# Fitting a helical minibinder to a MaoC domain protein

This site posed a mixed chemical problem: a binder had to cover greasy side chains while accommodating the arginines, lysines and loop backbone among them. The target was a putative MaoC domain protein from Alcanivoracaceae.

Target sequence: MSEVRFKELRHAPPMAVNFAKAVLRARVRPGSAPVLSDEGLRLNDVAQKSRHLAAYRQVCGFSADGHLPITYPHMHAFALHMALILGDGFPFPAMGLVHVRNRITQFRPIGEREQLNIKCYTGNLTQVEKGYEFSIFTVVSTAGERVWQSESVNFHRGGGHGEKKAPDAQRDAQTTAPAPDLIEEWEVPADTGRRYASVSGDRNPIHLYPLTAKVFGFKRQIAHGMWSKARCLAALQPELPEQAFTVDVRFKLPMFIPAKVKFARTRQNDGIDFQLLAADGVKPHLSGELRPVSD

Starting binder, with four helices and an aromatic tail: DYLDFFDELREYMEDLDEGLREYFAEVKDLLEEAIENTDDEEDLEALELALAILTEFAKYFREAAEDDREDFYNVFVFFYFQ

Folding the sequences together gives this model.
């Protein structure tokens, strides 16, 4: 932490430049001891654009309430994430990375007119059974106060033979959890990926059209995982606490769109558990939990 | 789970191996035809990006030695997003 130096990102590169870098780095391989950079990136004095914020709310289903949606600061951070994983010396190709988990902590509601200072850096490189996991951290402050942070855990397949994951209660928690106390059915239109791309800047062709998804072996496009997270949090918006809370999600099966899905929610003593399920009500696209920050 | 799904997809694509060259050629033809018939700037940009990515995948696959094939399939399965 004290060793991370932050460089200002003055201009987000166009997506074409980012894809060109990704292609040029497609054959990068981790060595026997890959190392993450100790240099991070920052943006200073970021203001929300009213039209963009309104479009984001419409795409993700949030109501306007004077505050930023819980997932909105990620929209400012995404260009920094891309620059980090495409930077010189990053040990993995950006192609083939999988975003597997995302944790957001909001310490208080953020007013939509507040200016934000954003820092992003990598850490938590861990060798696992089939490869490596690493995190991209985002820290958001305003007026010197930390108000929001996230951890995006990414997986690179290959080059690792870490310890096998011990059997854990997480596998069994879903089978012993209380029945959901709310189930909603949602339609996810075919253009959802294009709409989210227009506000997020994540224009990966896998999300856009059936033909562009064929590049990756899919017959149809898939929804963005972070759209699915945002949509779930929009459904929970009236229940989000004003005090500090954390929302953790694990991304599961791809959601081919257009889709019919089921949102399931269960209140717990100390928070809310939720899932976004396929039409069969069984196969999960996303599972998540919302918990107050206890300290 | 998500990683298991992509492991299964990767294994399926490995089993196709020689069929993968035909797959890339078929998709390339479809993309080129769509590009010729598309006027919308956003659609054209998306199609041209997809074609560029496909072209690199096809090149990587053709140039990969046997010991590089596993690395190709690890990259091919998924581009960073979300």
């Amino acid at each position: 932490m004290s060793e991370v130096r932050f460089k200002e990102l003055r201009h987000a590169p166009p997506m074409a430049v980012n894809f060109a870098k990704a292609v040029l780095r497609a054959r990068v391989r981790p060595g026997s001891a890959p190392v993450l950079s100790d240099e991070g990136l920052r943006l200073n004095d970021v203001a929300q654009k009213s039209r963009h914020l309104a479009a984001y709310r419409q795409v993700c289903g949030f109501s306007a309430d004077g505050h930023l949606p819980i997932t909105y600061p990620h929209m400012h951070a995404f260009a920094l994430h891309m620059a980090l994983i495409l930077g010189d010396g990053f040990p993995f190709p950006a192609m083939g990375l999988v975003h597997v988990r995302n944790r957001i902590t909001q310490f208080r509601p953020i007013g939509e007119r507040e200016q934000l200072n954003i820092k992003c850096y990598t850490g938590n490189l861990t060798q696992v059974e089939k490869g490596y996991e690493f995190s991209i951290f985002t820290v958001v402050s305003t007026a010197g106060e930390r108000v929001w942070q996230s951890e995006s855990v990414n997986f690179h397949r290959g080059g690792g033979h870490g310890e096998k994951k011990a059997p854990d209660a997480q596998r069994d928690a879903q089978t012993t959890a209380p029945a959901p106390d709310l189930i909603e059915e949602w339609e996810v239109p075919a253009d959802t990926g294009r709409r989210y791309a227009s506000v997020s800047g994540d224009r990966n062709p896998i999300h856009l059209y059936p033909l562009t998804a064929k590049v990756f072996g899919f017959k149809r496009q898939i929804a963005h995982g972070m759209w699915s997270k945002a949509r779930c949090l929009a459904a929970l918006q009236p229940e989000l606490p004003e005090q500090a809370f954390t929302v953790d999600v694990r991304f599961k099966l791809p959601m081919f769109i257009p889709a019919k899905v089921k949102f399931a929610r269960t209140r717990q003593n100390d928070g809310i558990d939720f899932q976004l399920l396929a039409a069969d009500g069984v196969k999960p696209h996303l599972s998540g939990e919302l918990r107050p920050v206890s300290d | 789970d998500y990683l298991d799904f992509f492991d299964e997809l990767r294994e399926y694509m490995e089993d196709l191996d020689e069929g993968l060259r035909e797959y890339f050629a078929e998709v390339k033809d479809l993309l080129e035809e769509a590009i010729e018939n598309t006027d919308d700037e956003e659609d054209l940009e998306a199609l041209e990006l997809a074609l560029a990515i496909l072209t690199e995948f096809a090149k990587y696959f053709r140039e990969a030695a046997e010991d590089d094939r596993e690395d190709f399939y690890n990259v091919f399965v998924f581009f960073y997003f979300q």

All structures, and the effect of every swap, came from computational prediction rather than measurement. Each variant was compared with the parent sequence, meaning the best design at that point. Residues belong to the binder unless labelled as the target's.

## Helix 2 and the aromatic tail

V27Y with F72E yielded a binder predicted to grip the target far less firmly than the parent sequence. V27 in helix 2 had rested against target K214, while F72 in helix 4 only grazed target R29. The variant could not be placed reliably, so crowding by tyrosine or destabilization by glutamate remained guesses.

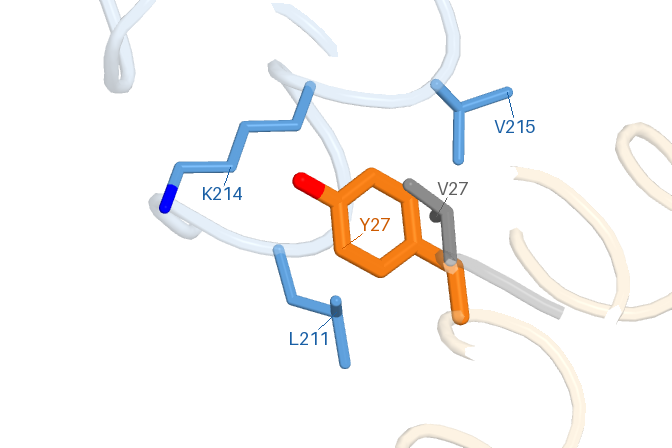
V27Y is shown with the old side chain in gray, the new one in orange, and target L211, K214 and V215 in blue. The close-ups each come from a single predicted structure, whose polar contacts are dashed; only those that persist from model to model count as bonds in the text.

The next swaps were Y23D and F79W, and the modelled hold became much looser. Y23 in helix 2 had hydrogen-bonded to the backbone of target K214, and F79 in the tail had touched target N204 and F216. No convincing binding geometry remained. Aspartate probably could not replace tyrosine's hydrogen bond, and tryptophan may have been too bulky.

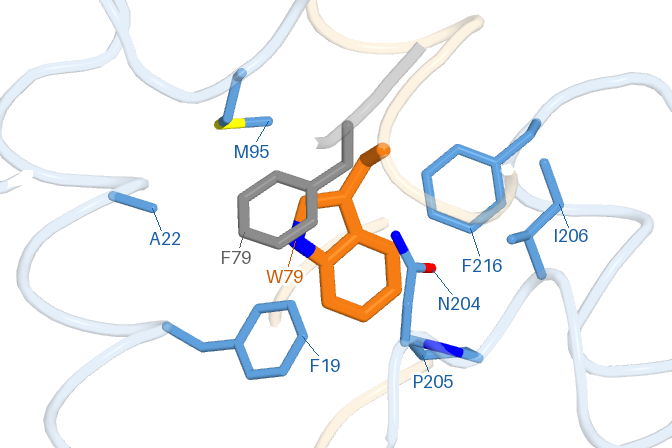
F79W is overlaid on the parent's pose near target M95, N204, I206 and F216.

Between the parent sequence and the K59E/F78Y variant, the better predicted binder was the variant, which became the new parent. Position 59 in helix 3 only brushed target R27 either way. In the tail, F78 had lain against target G96 and V98, whereas Y78 leaned on target R157 and hydrogen-bonded to it. Its backbone hydrogen bond also moved from target G96 to L97. The added hydroxyl offered a plausible explanation, though removing a positive charge near an arginine could also have helped.

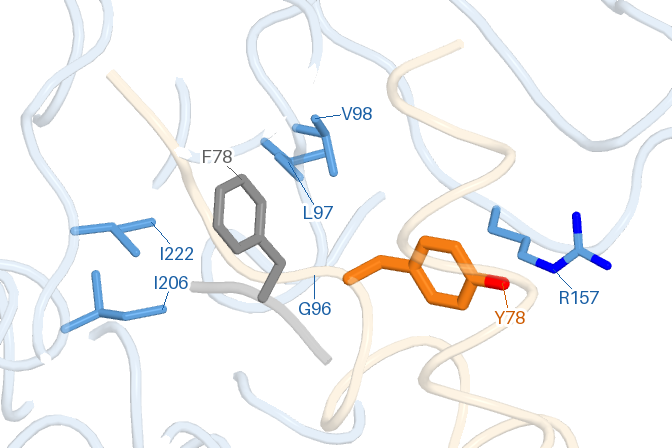
F78Y appears among target G96, L97, V98 and R157.

## Helix 1 and the tip of the tail

With F5W and F6D, predicted binding was far worse. F5 in helix 1 had nestled against target F218, L253 and P254, but tryptophan only skimmed L253. Aspartate lost F6's light contacts with target V98, F218 and P254, and binder D7 lost its salt bridge to target R157. A larger ring, a charge beside nonpolar surface, or both may have unseated the helix.

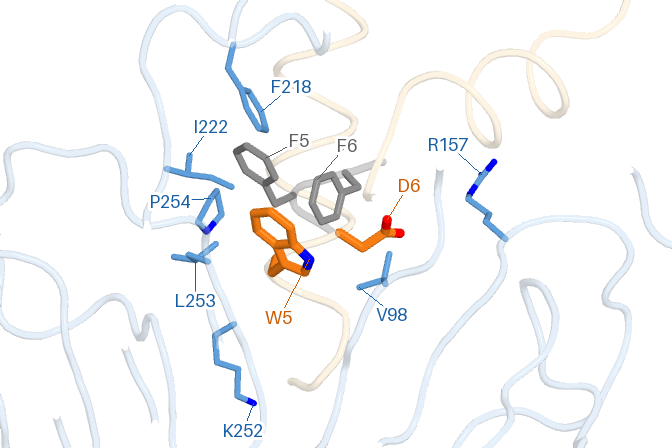
F5W and F6D appear beside target V98, F218, L253 and P254.

Computed affinity after Y60D and Q82M was sharply reduced. Y60 in helix 3 had lain along target R27. The terminal Q82 had touched target F78 and M226 and hydrogen-bonded to target H74 and the G225 backbone. Methionine lacks glutamine's amide and aspartate lacks tyrosine's broad face, so either loss could have mattered, but there was no dependable complex to inspect.

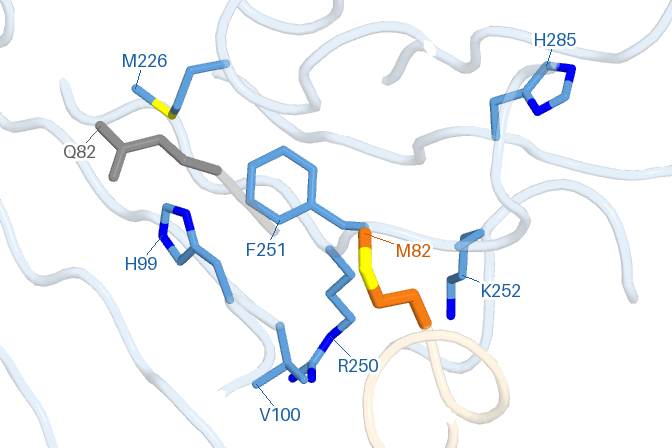
Q82M is superimposed on the parent's pose near target H99, V100, M226 and F251.

## Around the target's 209–218 segment

Versus the parent sequence, A34P with D43Y was predicted to bind about equally well, and the pair was not kept. Position 34 in helix 2 stayed at the edge of target L211. In helix 3, Y43 still touched target Y209 but lost the aspartate's hydrogen bond to it. New packing nearby, including binder A46 against target Y209, may have compensated.

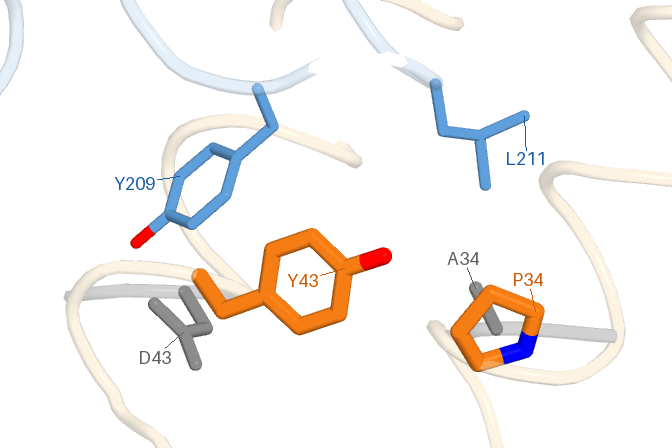
D43Y and A34P are drawn with target Y209 and L211.

L47F with F79Q gave a binder expected to grip more firmly, and both swaps were carried forward. L47 in helix 3 had scarcely reached target L211 and T212, whereas phenylalanine settled against target Y209 and T212. In the tail, Q79 kept contact with target F216 but gave up I206, F218 and I222, while binder Y80 gained a backbone hydrogen bond with target H99. The larger ring may have filled spare room, or glutamine may have let the tail sit better; neither swap was tested alone.

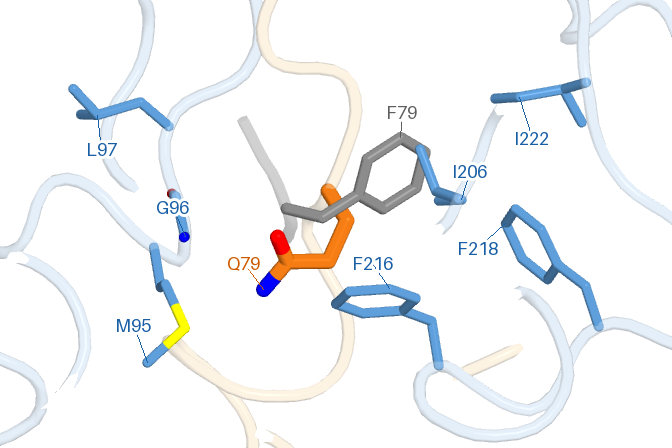
F79Q is surrounded by target M95, I206, F216, F218 and I222.

When D7N and L30K went in, the predicted hold was far looser. Asparagine in helix 1 lost D7's salt bridges to target K130 and R157. Lysine in helix 2 still touched target L211, as leucine had, but brought a charge to a greasy contact. The binder shifted on the target, and either change could have been responsible.

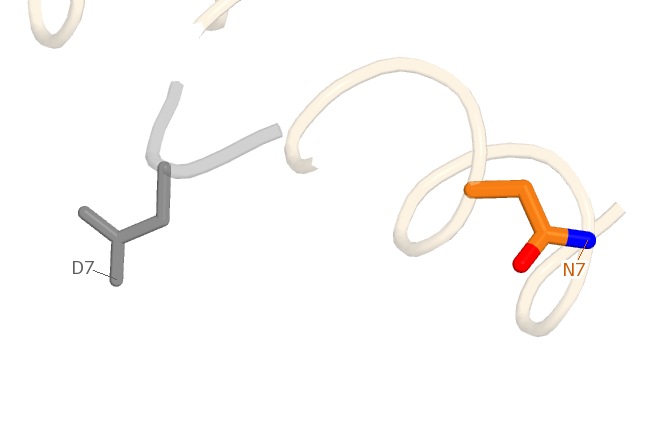
D7N is shown with the parent laid onto the new pose and no target residue close enough to draw.

## The arginine-rich edge

Of the parent sequence and the N74D/V75L variant, neither was the better predicted binder, so the parent stayed. In helix 4, D74 exchanged a hydrogen bond to the backbone of target R157 for a salt bridge with target R29. L75 kept valine's contacts with target P93 and M95 and added A26, but binder F57 lost touch with target M95. These trades apparently cancelled out.

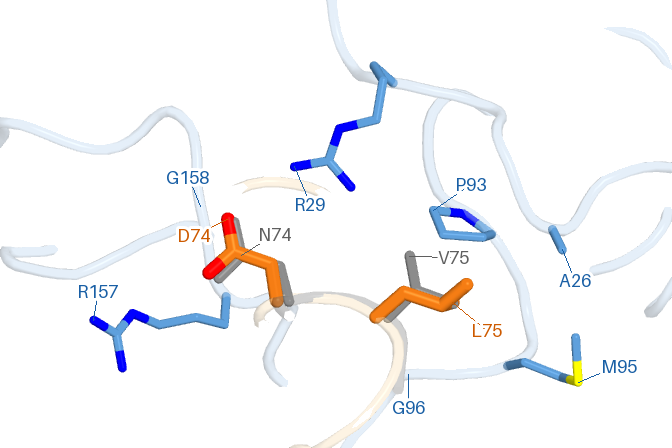
N74D and V75L appear near target A26, R29, P93, M95 and R157.

Under F6E and D71Y, modelled binding was much worse. Glutamate lost F6's light hydrophobic contacts, tyrosine in helix 4 lost D71's salt bridge to target R29, and the binder moved. Both acidic replacements at position 6 had now accompanied large losses, suggesting that negative charge was unwelcome there, although each came with another swap.

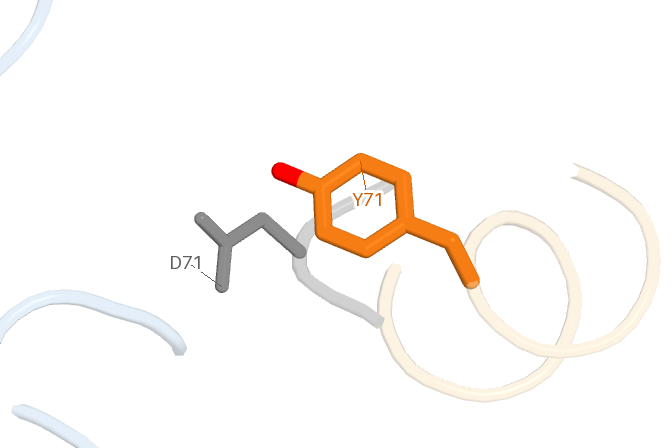
D71Y is shown with the parent superimposed on the new pose and no target residue within drawing range.

Predicted affinity after E63S and Y78F was reduced. Serine in helix 3 replaced E63's salt bridge to target R27 with a hydrogen bond. F78 touched target V98 and R157 but had no hydroxyl to bond with the arginine. This fitted the earlier gain with Y78, though the lost charge pair could also have explained it.

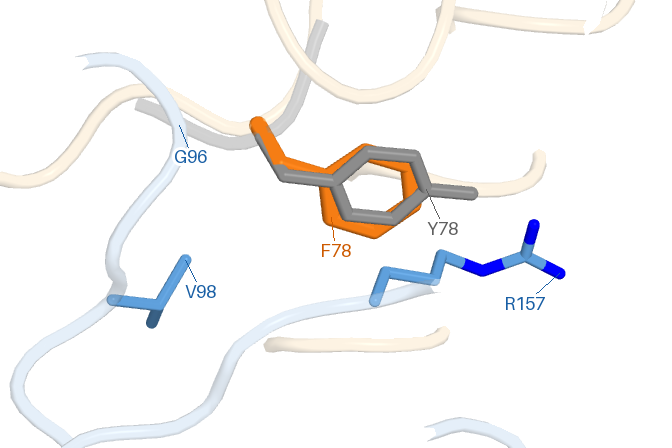
Y78F is drawn beside target G96, V98 and R157.

## The hydrophobic faces of the helices

Compared with the parent sequence, F5Q with L49Y was predicted to bind far worse. Q5 retained contact with target L253 and P254 but lost the target's aromatic F218 and F256. Y49 in helix 3 met target F19 and P205, just as leucine had. The contacts pointed toward the missing ring at position 5, without ruling out a cost from tyrosine.

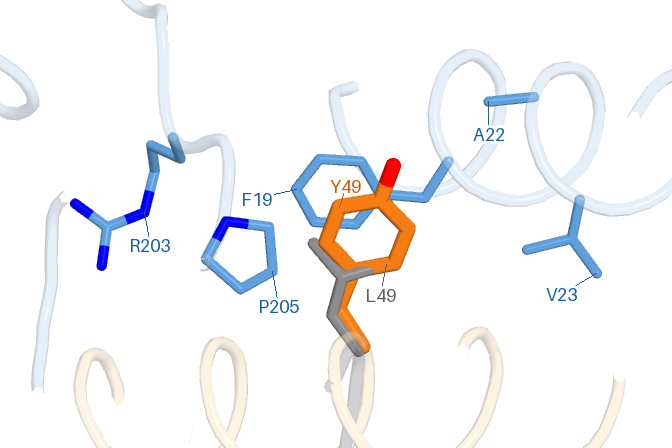
L49Y sits near target F19, V23 and P205.

Y2F with A46L produced a binder modelled to grip about as firmly as the parent sequence, which was retained. Either ring at position 2 in helix 1 lay against target V98, V100 and K252, so the hydroxyl seemed dispensable. In helix 3, leucine turned alanine's marginal contacts into packing against target P205, L208, Y209 and T212, while binder A50 lost contact with target P205. The contacts did not clearly explain why the extra packing brought no gain.

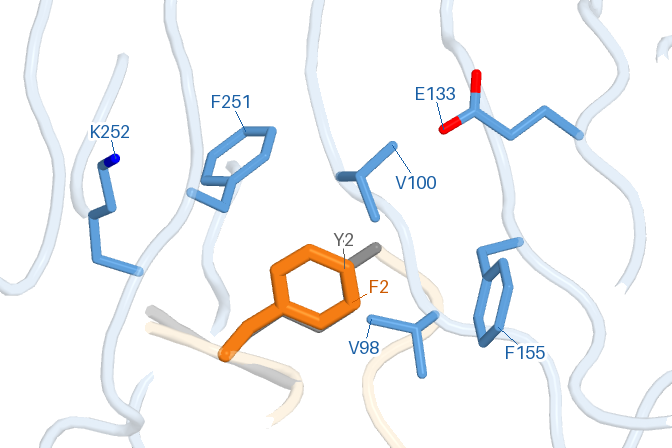
Y2F appears with target V98, V100, F155 and K252.

The swaps L30K and L31A made the computed hold much looser. Both helix 2 leucines had covered target L211, and without them no trustworthy complex emerged. Both variants containing L30K thus fared badly, consistent with a need for nonpolar cover here, although lysine was never tried alone.

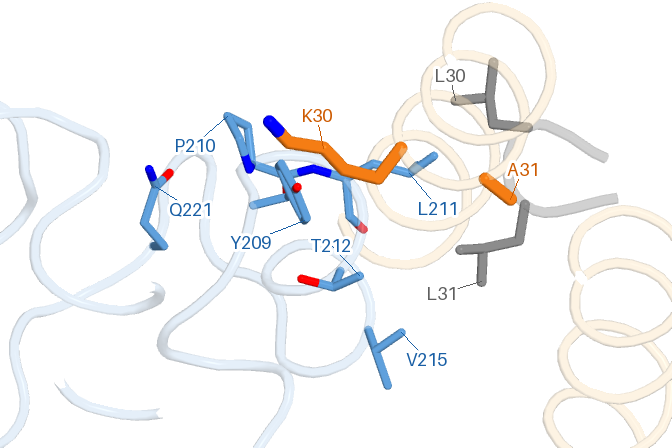
L30K and L31A are overlaid on the parent's pose near target Y209, L211, T212 and V215.

Between the parent sequence and the F6L/E14Q variant, the prediction favored neither, and the swaps were left out. L6 rested against target V98, which phenylalanine had only grazed, while position 14, also in helix 1, made no lasting contact either way. Position 6 therefore seemed to tolerate another hydrophobic residue. Binder Y80 lost its backbone bond with target H99, suggesting that this bond was not essential.

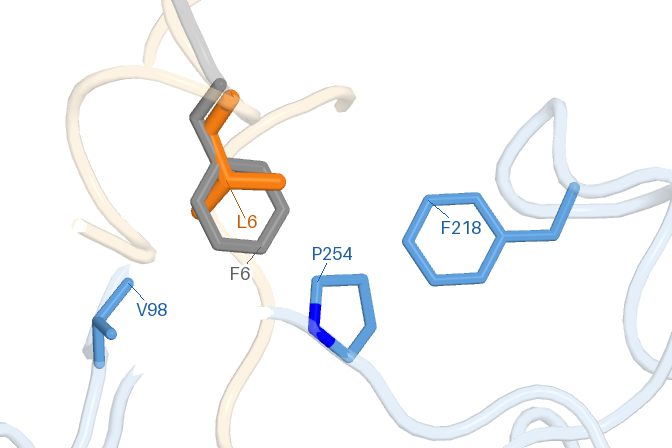
F6L is drawn with target V98, F218 and P254.

## The interface as a whole

The best design carried K59E, F78Y, L47F and F79Q, and was predicted to bind far better than the start.

Final sequence: DYLDFFDELREYMEDLDEGLREYFAEVKDLLEEAIENTDDEEDLEAFELALAILTEFAEYFREAAEDDREDFYNVFVYQYFQ

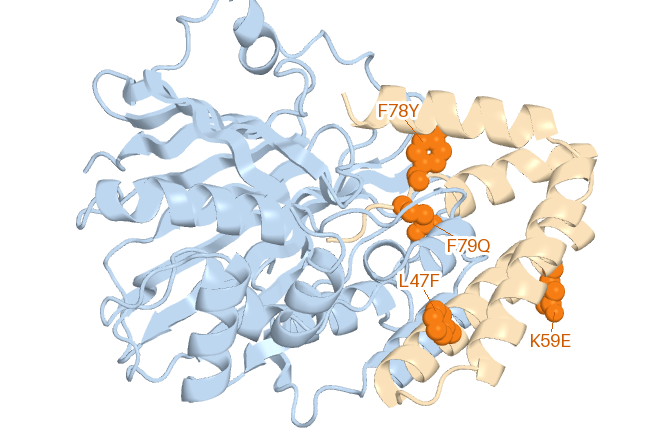
The whole final complex shows the target in pale blue, the binder in pale orange, and the side chains from L47F, K59E, F78Y and F79Q as orange spheres.

Because swaps came in pairs, preferences at single positions remained inferences. The predictions favored well-fitted hydrophobic side chains: F5 against target F218, L253, P254 and F256, leucines 30 and 31 over target L211, and F47 beside target Y209. Binder I53 and F57 covered target M95, V215 and F216, but were never varied.

Around these patches, the predictions favored acids facing basic residues, with D7 at target K130 and R157, E63 at target R27, and D71 at target R29. The preferred tail combined aromatic and polar groups, with Y78 bonding to target R157, Q79 against target F216, and Q82 bonding to target H74.

Hydrophobic replacements were tolerated at binder positions 2, 6, 46 and 75. The predictions argued against acids at position 6, lysine at 30, tryptophan or glutamine at 5, and removing the acids at 7, 63 and 71.